# Designing a minibinder for a GntR family regulator

How can a small protein grip a surface where oily and charged side chains lie side by side? That is the problem at this site on a GntR family transcriptional regulator from Actinomycetes. Leucine, valine and methionine sit among arginines and glutamates, and covering the first group risks depriving the second of water.

Target: MTPSPTSRSTNGNLRDQAYVALRRQLMSGEFSFRDRLAEERLAALLGVSRTPIREALTRLASDGLVEKRPDGGYYPAEPDLVGLRDLYEIRVTLELRGLQRAVETGTTHDPGLLEPLRDAWRELRADPPAPDPDFVALDERFHITLSRASGNVELATMLDTVNARIRPVRMHDFVTADRVSLTIDQHLDIVEKVLAGDLEASVLALRGHVGESMDVVEKRAARAITQMVLHRSRAAGNRA

Starting binder, 69 residues: MTEKEAEKRAKKMVDTLYEGVPISEDDRKILVDLLAKYLLKYAGYDEEAVESIDPIEFIILVSKEYLRN

Backbone model:
Amino acid sequence: MTPSPTSRSTNGNLRDQAYVALRRQLMSGEFSFRDRLAEERLAALLGVSRTPIREALTRLASDGLVEKRPDGGYYPAEPDLVGLRDLYEIRVTLELRGLQRAVETGTTHDPGLLEPLRDAWRELRADPPAPDPDFVALDERFHITLSRASGNVELATMLDTVNARIRPVRMHDFVTADRVSLTIDQHLDIVEKVLAGDLEASVLALRGHVGESMDVVEKRAARAITQMVLHRSRAAGNRA
Amino acid sequence: MTEKEAEKRAKKMVDTLYEGVPISEDDRKILVDLLAKYLLKYAGYDEEAVESIDPIEFIILVSKEYLRN
């Protein structure tokens, strides 16, 4: 990781700034699902040209925070919050299966995958990143690597499918320093238990970790949606 | 379900969602009034489903319905 984003071109820096600004607004519920995210209007709002806005919208679509509709316009994506608990049940099933498989078959998780993973997360603990929705990528990589290390790589493949579906909601977990710090501590606790062969304790730790994450993200995503309601209600009251 | 029961339940839903998070009294009232309205509406269709639904699920359902219209 480079120490400064200012080593990029001026246009690349503006794209990153536009992306971060729009992402914050989207996650805070400032745009309604029916609000067309017009490049010209957003460019004027953020004081940049249309090119960095277009690039930022493409990146936000890749994240699942906006969607391109048949009219060619970008709109805030509707998160799949109704099925979130069902998806987390599947996530727990897939993640725990790797640990339980090791217990049942007498196999060990691949230390060639887990030792570098542990070391990377120890570095994060020593120098925690600032809260940022982009932390979701590091979080996903931890869980995927843990699953892959179990010896049945299809668990990781299926987990990646679930991760893609919950990613926009999962970004909400990483917007406070307390949640980032706790996640780092919990990840280290889990991976160190697995490496030490303390598999039963690792099952309990992983289950608690995932369940706690679901509770946090569900409430934060729901609050963002209620903010959309409040913004729309105020606008309607002003026109009445 | 009565209007008083719906209002009381809607208040609890909003307070649970915003536990430890600031919300203005005006904003709280907007959400409470909306949720109470939909509690009464849906109880007219299926009272048992309304009695058993999780508060967070209901808030999300109603908010999406409101935003779609």

Helices 1, 2 and 4 of the binder meet a helical stretch of the target, E218 to R234, and patches around F33 and L81. All structures and binding outcomes here are computational estimates, and none has been measured. Each round mutates the binder and compares it with the parent, the best design so far.

## Round 1

In which direction does R to H at position 68, in helix 4, push binding?

Prediction: Downward.

Both residues hydrogen-bond through their backbone to target R34, and histidine adds a hydrogen bond to target E78. The contacts do not explain the decline, though arginine's positive charge may suit that acidic neighbour better.

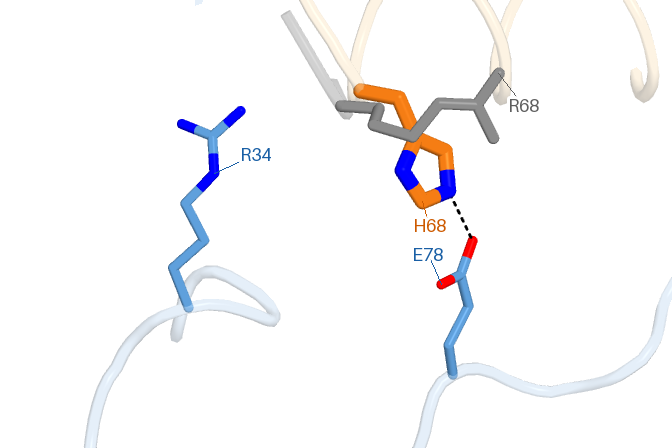
R to H at position 68 near target R34 and E78, with the old side chain gray, the new one orange and target residues blue. In every panel, a dashed line is a polar contact in that particular model; some don't hold up in repeat predictions, and the text doesn't count them.

## Round 2

Is the variant with Y to E at position 18, in helix 1, predicted to be the better binder?

Prediction: No, far worse.

Y18 lies against target R223 and hydrogen-bonds to target T226 and Q227. With glutamate, the binder cannot be placed reliably. A charge complementary to arginine apparently cannot replace tyrosine's broad ring and hydroxyl.

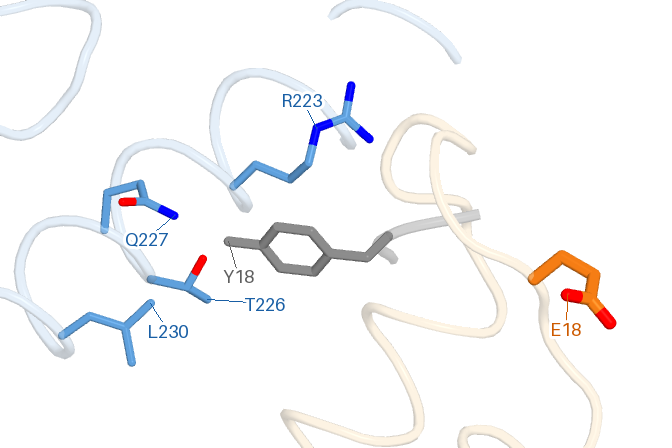
Y to E at position 18, overlaid on the parent's pose, with target R223, T226 and Q227.

## Round 3

Is binding enhanced by L to P at position 31, S to T at position 63 and L to I at position 67?

Prediction: No, diminished.

In helix 2, L31 covers target T226, V229 and L230, whereas proline reaches only T226 and may distort the helix. In helix 4, T63 sits more closely against target I225 and V229, and I67 trades side-chain contact with target R232 for I225. Binder Y18 loses its hydrogen bond to target T226. Proline is a plausible culprit, but is not tested alone.

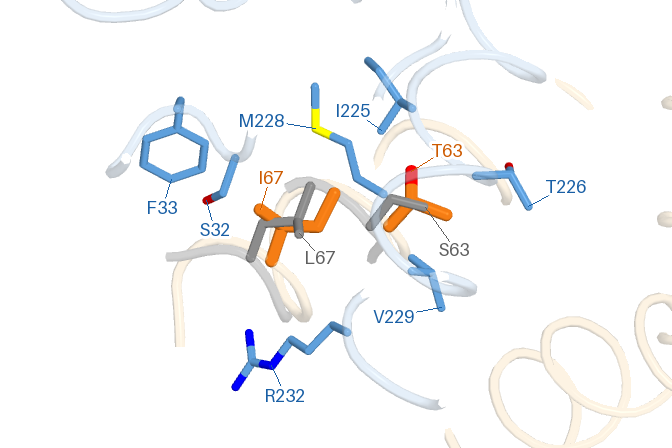
L to I at position 67 and S to T at position 63, with target F33, I225, M228 and V229.

## Round 4

Could Y to F at position 45, I to V at position 56 and R to K at position 68 boost binding?

Prediction: No, they likely reduce it.

Position 45, in helix 2, has no lasting target contact either way. V56, in helix 4, still rests on target E218. K68 loses the backbone hydrogen bond to target R34 and only grazes target F33 and R232. That lost anchor may matter, although any of these conservative mutations could contribute.

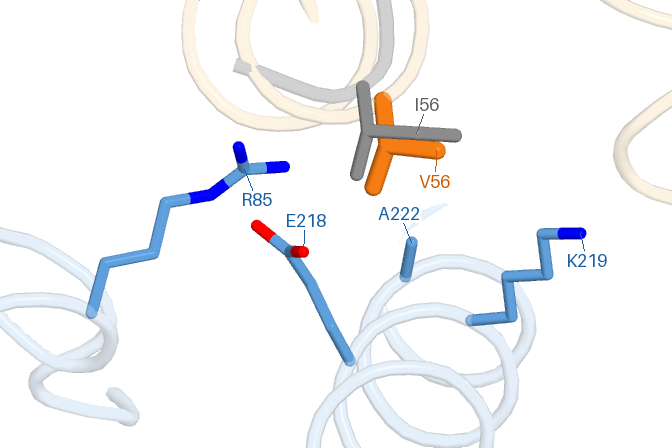
I to V at position 56, with target R85, E218, K219 and A222.

## Round 5

Is the variant with Y to K at position 18 a poorer binder than the parent?

Prediction: Yes, a far poorer binder.

Y18's contacts with target R223, T226 and Q227 give way to an uncertain binding arrangement. Since both charges fare badly here, the missing tyrosine is a likelier cause than charge repulsion alone.

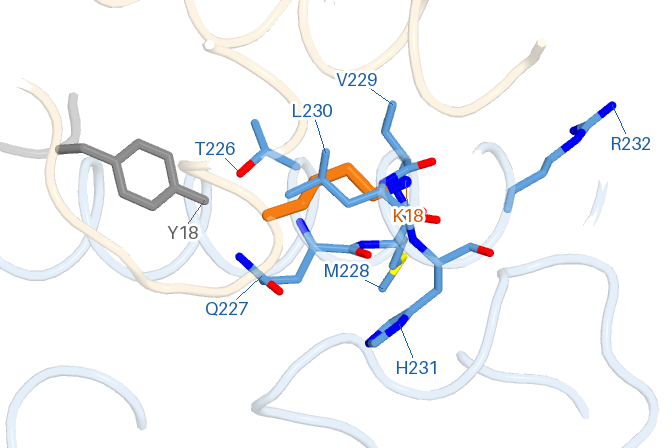
Y to K at position 18, overlaid on the parent's pose, with target T226, Q227 and L230.

## Round 6

Do Y to S at position 18, L to Y at position 34 and R to I at position 68 make a stronger binder?

Prediction: No, a much weaker one.

No dependable complex emerges. Serine keeps a hydroxyl but probably lacks tyrosine's reach. In the parent, binder L34 of helix 2 just brushes target V229, and binder R68 bonds to target R34. Losing Y18 could suffice, leaving the other mutations' effects unknown.

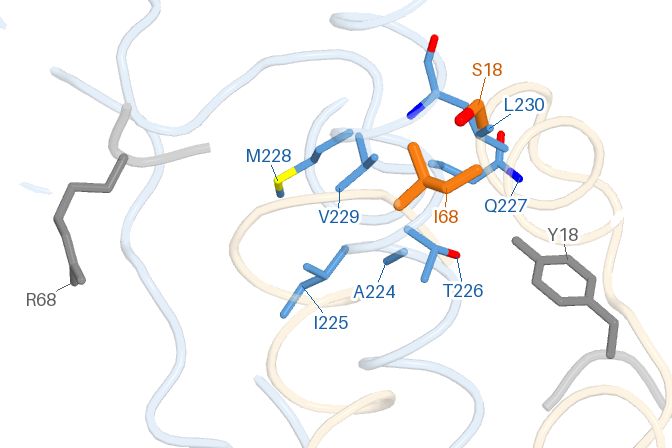
Y to S at position 18 and R to I at position 68, overlaid on the parent's pose, with target T226, Q227 and V229.

## Round 7

In which direction do Y to K at position 18, I to R at position 59 and R to K at position 68 push binding?

Prediction: Sharply downward.

The binder's placement is again unresolved. R59 puts a charge in helix 4 where isoleucine only skims target T226. Lysine at position 18 is comparably damaging alone, so the result shows only that the accompanying mutations do not rescue it.

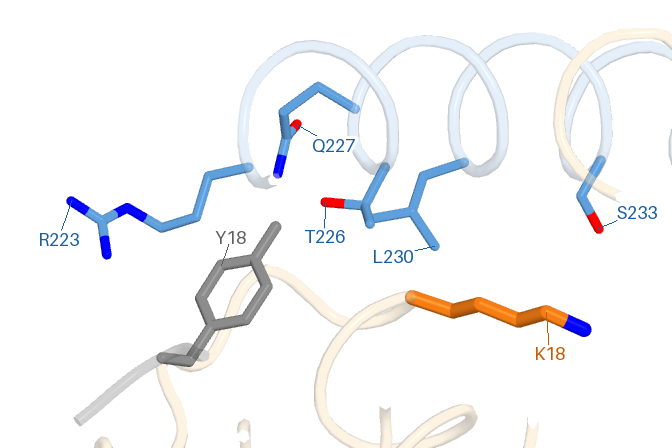
Y to K at position 18, overlaid on the parent's pose, with target R223, T226, Q227 and L230.

## Round 8

Is the variant with L to D at position 17, V to Y at position 21 and I to Y at position 56 predicted to be better?

Prediction: No, worse.

L17, in helix 1, nestles against target K219, A222 and R223, with a backbone hydrogen bond to R223. Aspartate loses that bond and hardly meets them. Y21, in a loop, retains contact with target R223, while Y56 extends from target E218 to A222. Despite its positive charges, the patch facing position 17 may prefer a nonpolar partner.

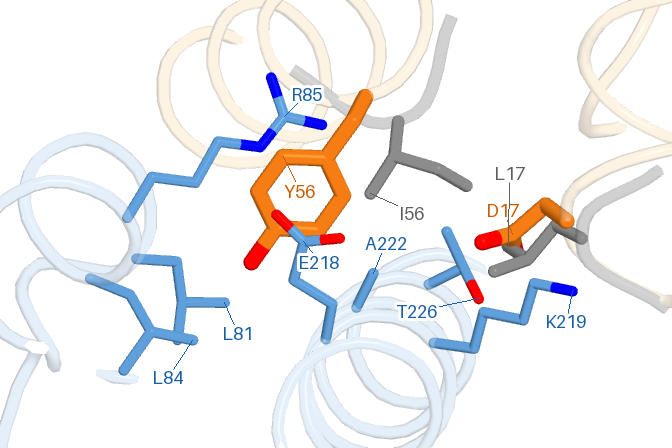
L to D at position 17 and I to Y at position 56, with target E218, K219 and A222.

## Round 9

Is binding enhanced by L to F at position 17, L to H at position 31 and I to Y at position 60?

Prediction: No, greatly diminished.

F17 keeps leucine's contacts and adds target T226. H31 loses target V229 and L230. Y60, in helix 4, keeps target L81 and leaves A222, reaching V82, I225 and the backbone of P79. Elsewhere, binder Y18, K64 and L67 shed contacts. The rings may disturb the fit, and position 31 again uncovers a nonpolar patch, but the causes cannot be separated.

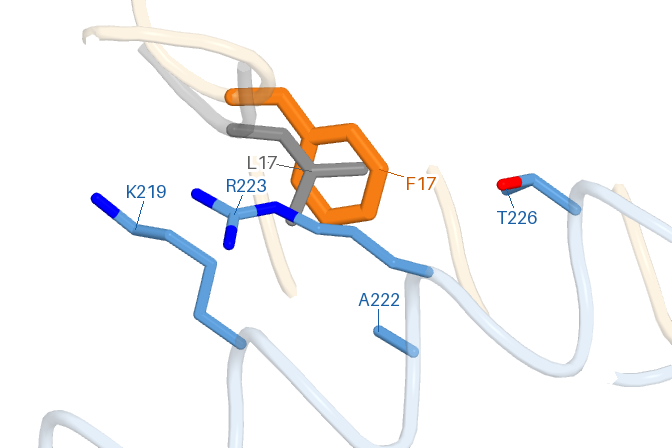
L to F at position 17, with target K219, A222, R223 and T226.

## Round 10

Could V to E at position 21, in the loop after helix 1, boost binding?

Prediction: Yes, it likely does.

Like valine, glutamate rests against target R223. Opposite charges may help, although no salt bridge appears. Meanwhile binder L61 gains contact with target V82, and binder K64 loses its hydrogen bond to the backbone of target P79. This variant becomes the parent.

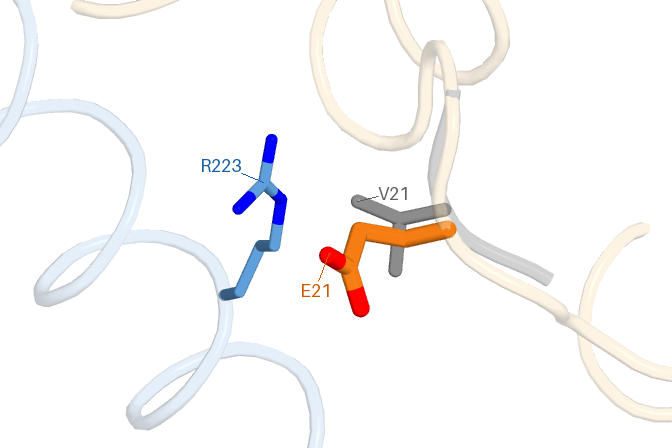
V to E at position 21, with target R223.

## Round 11

Is the variant with L to M at position 31 a poorer binder than the parent?

Prediction: No, about equivalent.

Methionine, also flexible and nonpolar, covers target T226, V229 and L230 as leucine does. Binder Y18 loses its hydrogen bond to target Q227 without evident cost. The parent keeps L31.

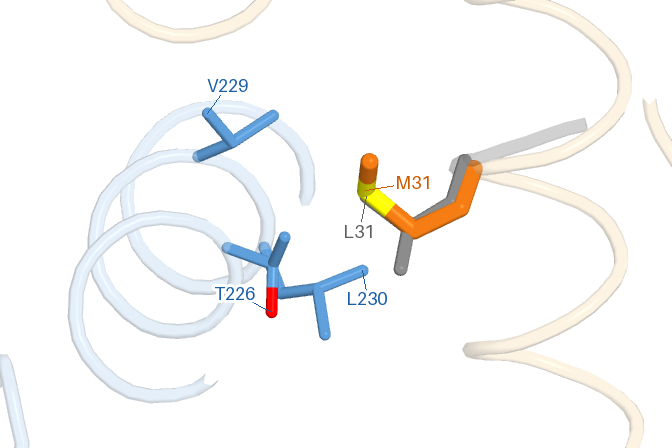
L to M at position 31, with target T226, V229 and L230.

## Round 12

Do L to V at position 17, L to Y at position 67 and N to E at position 69 make a stronger binder?

Prediction: No, a weaker one.

The shorter V17 loses target K219. Y67 gains target S32 and hydrogen bonds involving R34 and M228, but gives up V229. At the binder's tail, E69 loses a backbone hydrogen bond to target R232. Binder E19 forms a salt bridge with target K219, while binder I60 and L61 lose target A222 and V82. The new polar contacts seemingly cannot offset the lost packing.

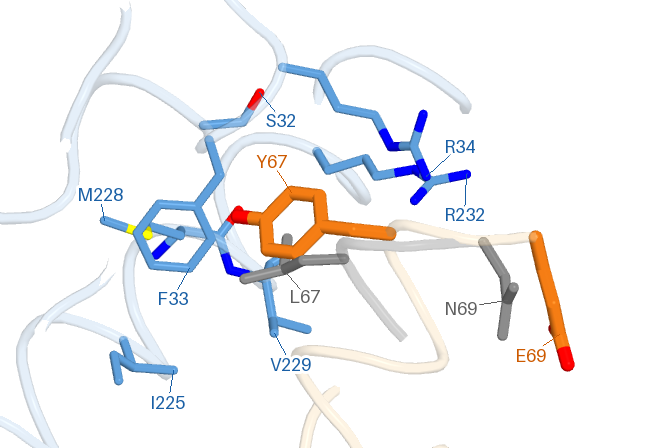
L to Y at position 67 and N to E at position 69, with target F33, R34, M228 and R232.

## Round 13

In which direction do K to Q at position 29, E to L at position 57 and K to Q at position 64 push binding?

Prediction: Upward.

Position 29, in helix 2, makes no steady target contact before or after. In helix 4, the parent's E57 scarcely reaches target R85, whereas leucine settles against target V82. Q64 exchanges lysine's salt bridge to target E78 for packing against target I225. Better coverage of nonpolar surface may explain the gain, though no mutation is isolated. All three enter the new parent.

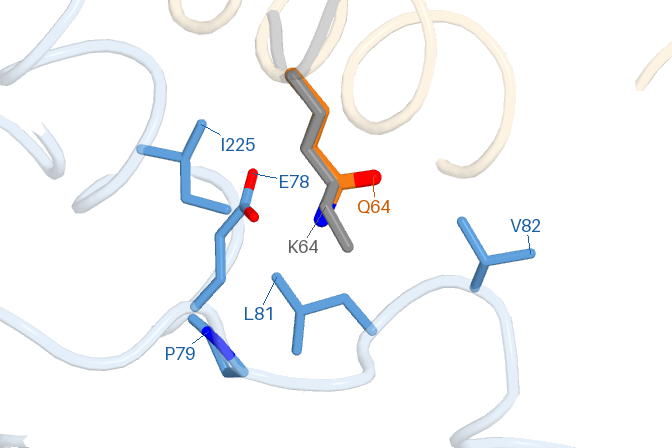
K to Q at position 64, with target E78, V82 and I225.

## Round 14

Is the variant with D to L at position 27, in helix 2, predicted to be better?

Prediction: No, comparable.

Leucine keeps target L230 and adds T226, but loses the salt bridge to target R234. Binder D26 takes over that bridge, perhaps compensating, while binder Y18, I30 and L31 lose some contacts. D27 stays.

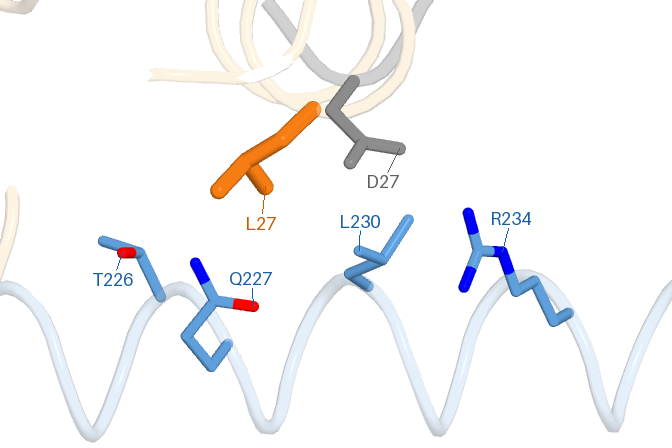
D to L at position 27, with target T226, L230 and R234.

## Round 15

Is binding enhanced by L to I at position 57?

Prediction: No, essentially unaltered.

Contact shifts from target V82 to target R85. Either nonpolar shape seems acceptable, so this position need not touch V82 specifically. L57 stays.

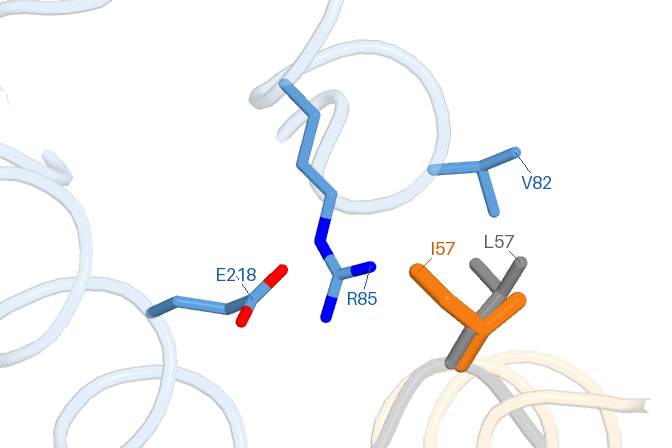
L to I at position 57, with target V82, R85 and E218.

## Round 16

Could I to Y at position 30, in helix 2, boost binding?

Prediction: No, binding likely stays level.

Tyrosine keeps target L230 and reaches S233 and R239. Binder D27 gains a salt bridge to target R239, but binder L31 loses target V229. Extra contacts near the target's possibly flexible end may be worth little. I30 stays.

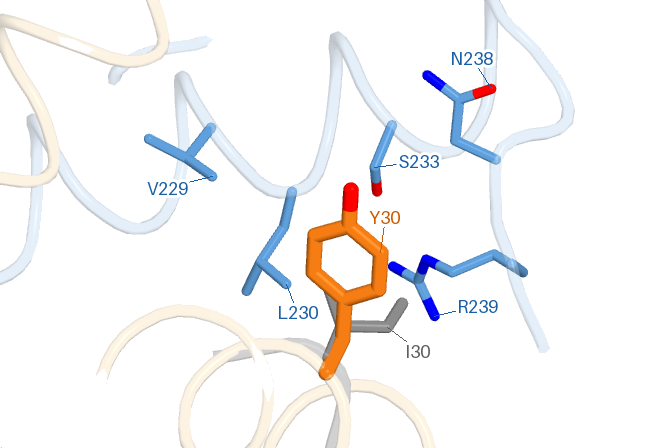
I to Y at position 30, with target L230, S233 and R239.

## Round 17

Is the variant with L to P at position 67 a poorer binder than the parent?

Prediction: Yes, a far poorer binder.

L67 fills a nonpolar pocket formed by target F33, I225, M228 and V229. Proline loses all that packing while making backbone hydrogen bonds to target R34 and R232, and binder N69 loses its bond to R232. An emptied pocket, perhaps with a distorted helix end, is the likely cause.

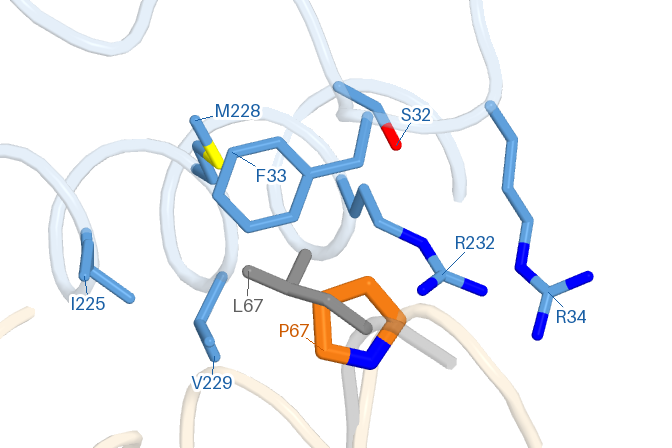
L to P at position 67, with target F33, I225, M228 and V229.

## Round 18

Does Y to A at position 66, in helix 4, make a stronger binder?

Prediction: No, an equivalent one.

Alanine gives up the ring's contact with target V229 and R232 but keeps the backbone hydrogen bond to R232. Binder L31 also loses V229. Unlike its neighbour L67, this large side chain appears dispensable. The parent keeps Y66.

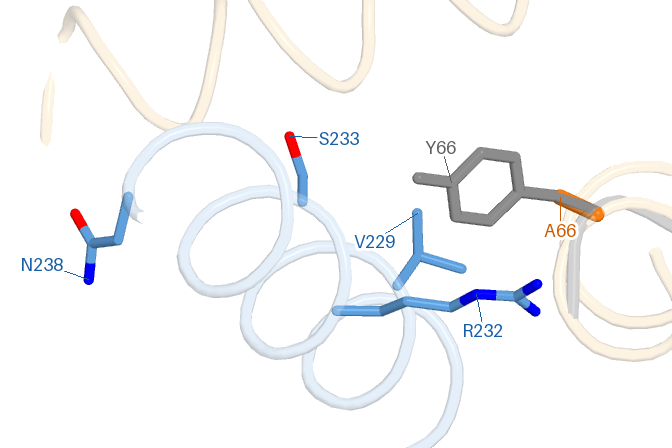
Y to A at position 66, with target V229, R232 and S233.

## What this target wants

The best design comes from round 13 and carries V to E at position 21, K to Q at position 29, E to L at position 57 and K to Q at position 64. It has a confidently modelled interface and is predicted to bind far better than the start.

Final binder: MTEKEAEKRAKKMVDTLYEGEPISEDDRQILVDLLAKYLLKYAGYDEEAVESIDPILFIILVSQEYLRN

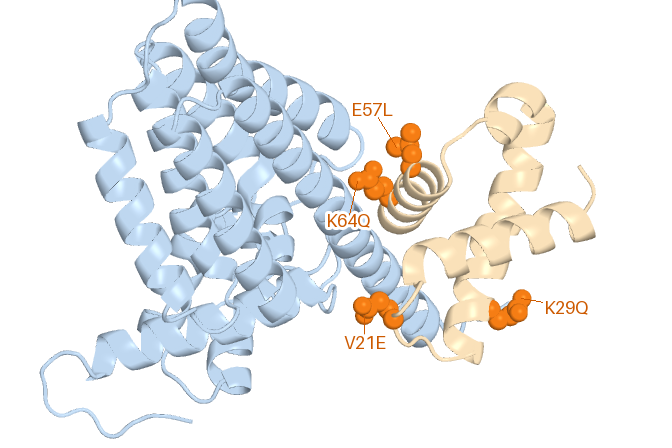
The final complex, with the target pale blue, the binder pale orange and side chains that differ from the start as orange spheres.

The predictions most clearly favor tyrosine at binder position 18, against target R223, T226 and Q227, and leucine at 67, in the pocket beside target F33. They also favor leucine or methionine at 31, glutamate at 21 near target R223, and arginine at 68, which in the final model forms a salt bridge with target E78.

Combined mutations give more tentative support to leucine at binder position 17, isoleucine at 60, and a nonpolar residue at 57 together with glutamine at 64. Positions 27, 30 and 66 tolerate the substitutions tried.

The predictions argue against replacing binder Y18 with charged or small residues, putting proline at 67, or uncovering the nonpolar patch beneath 31. They favor preserving these close-fitting side chains over simply adding hydrogen bonds or salt bridges.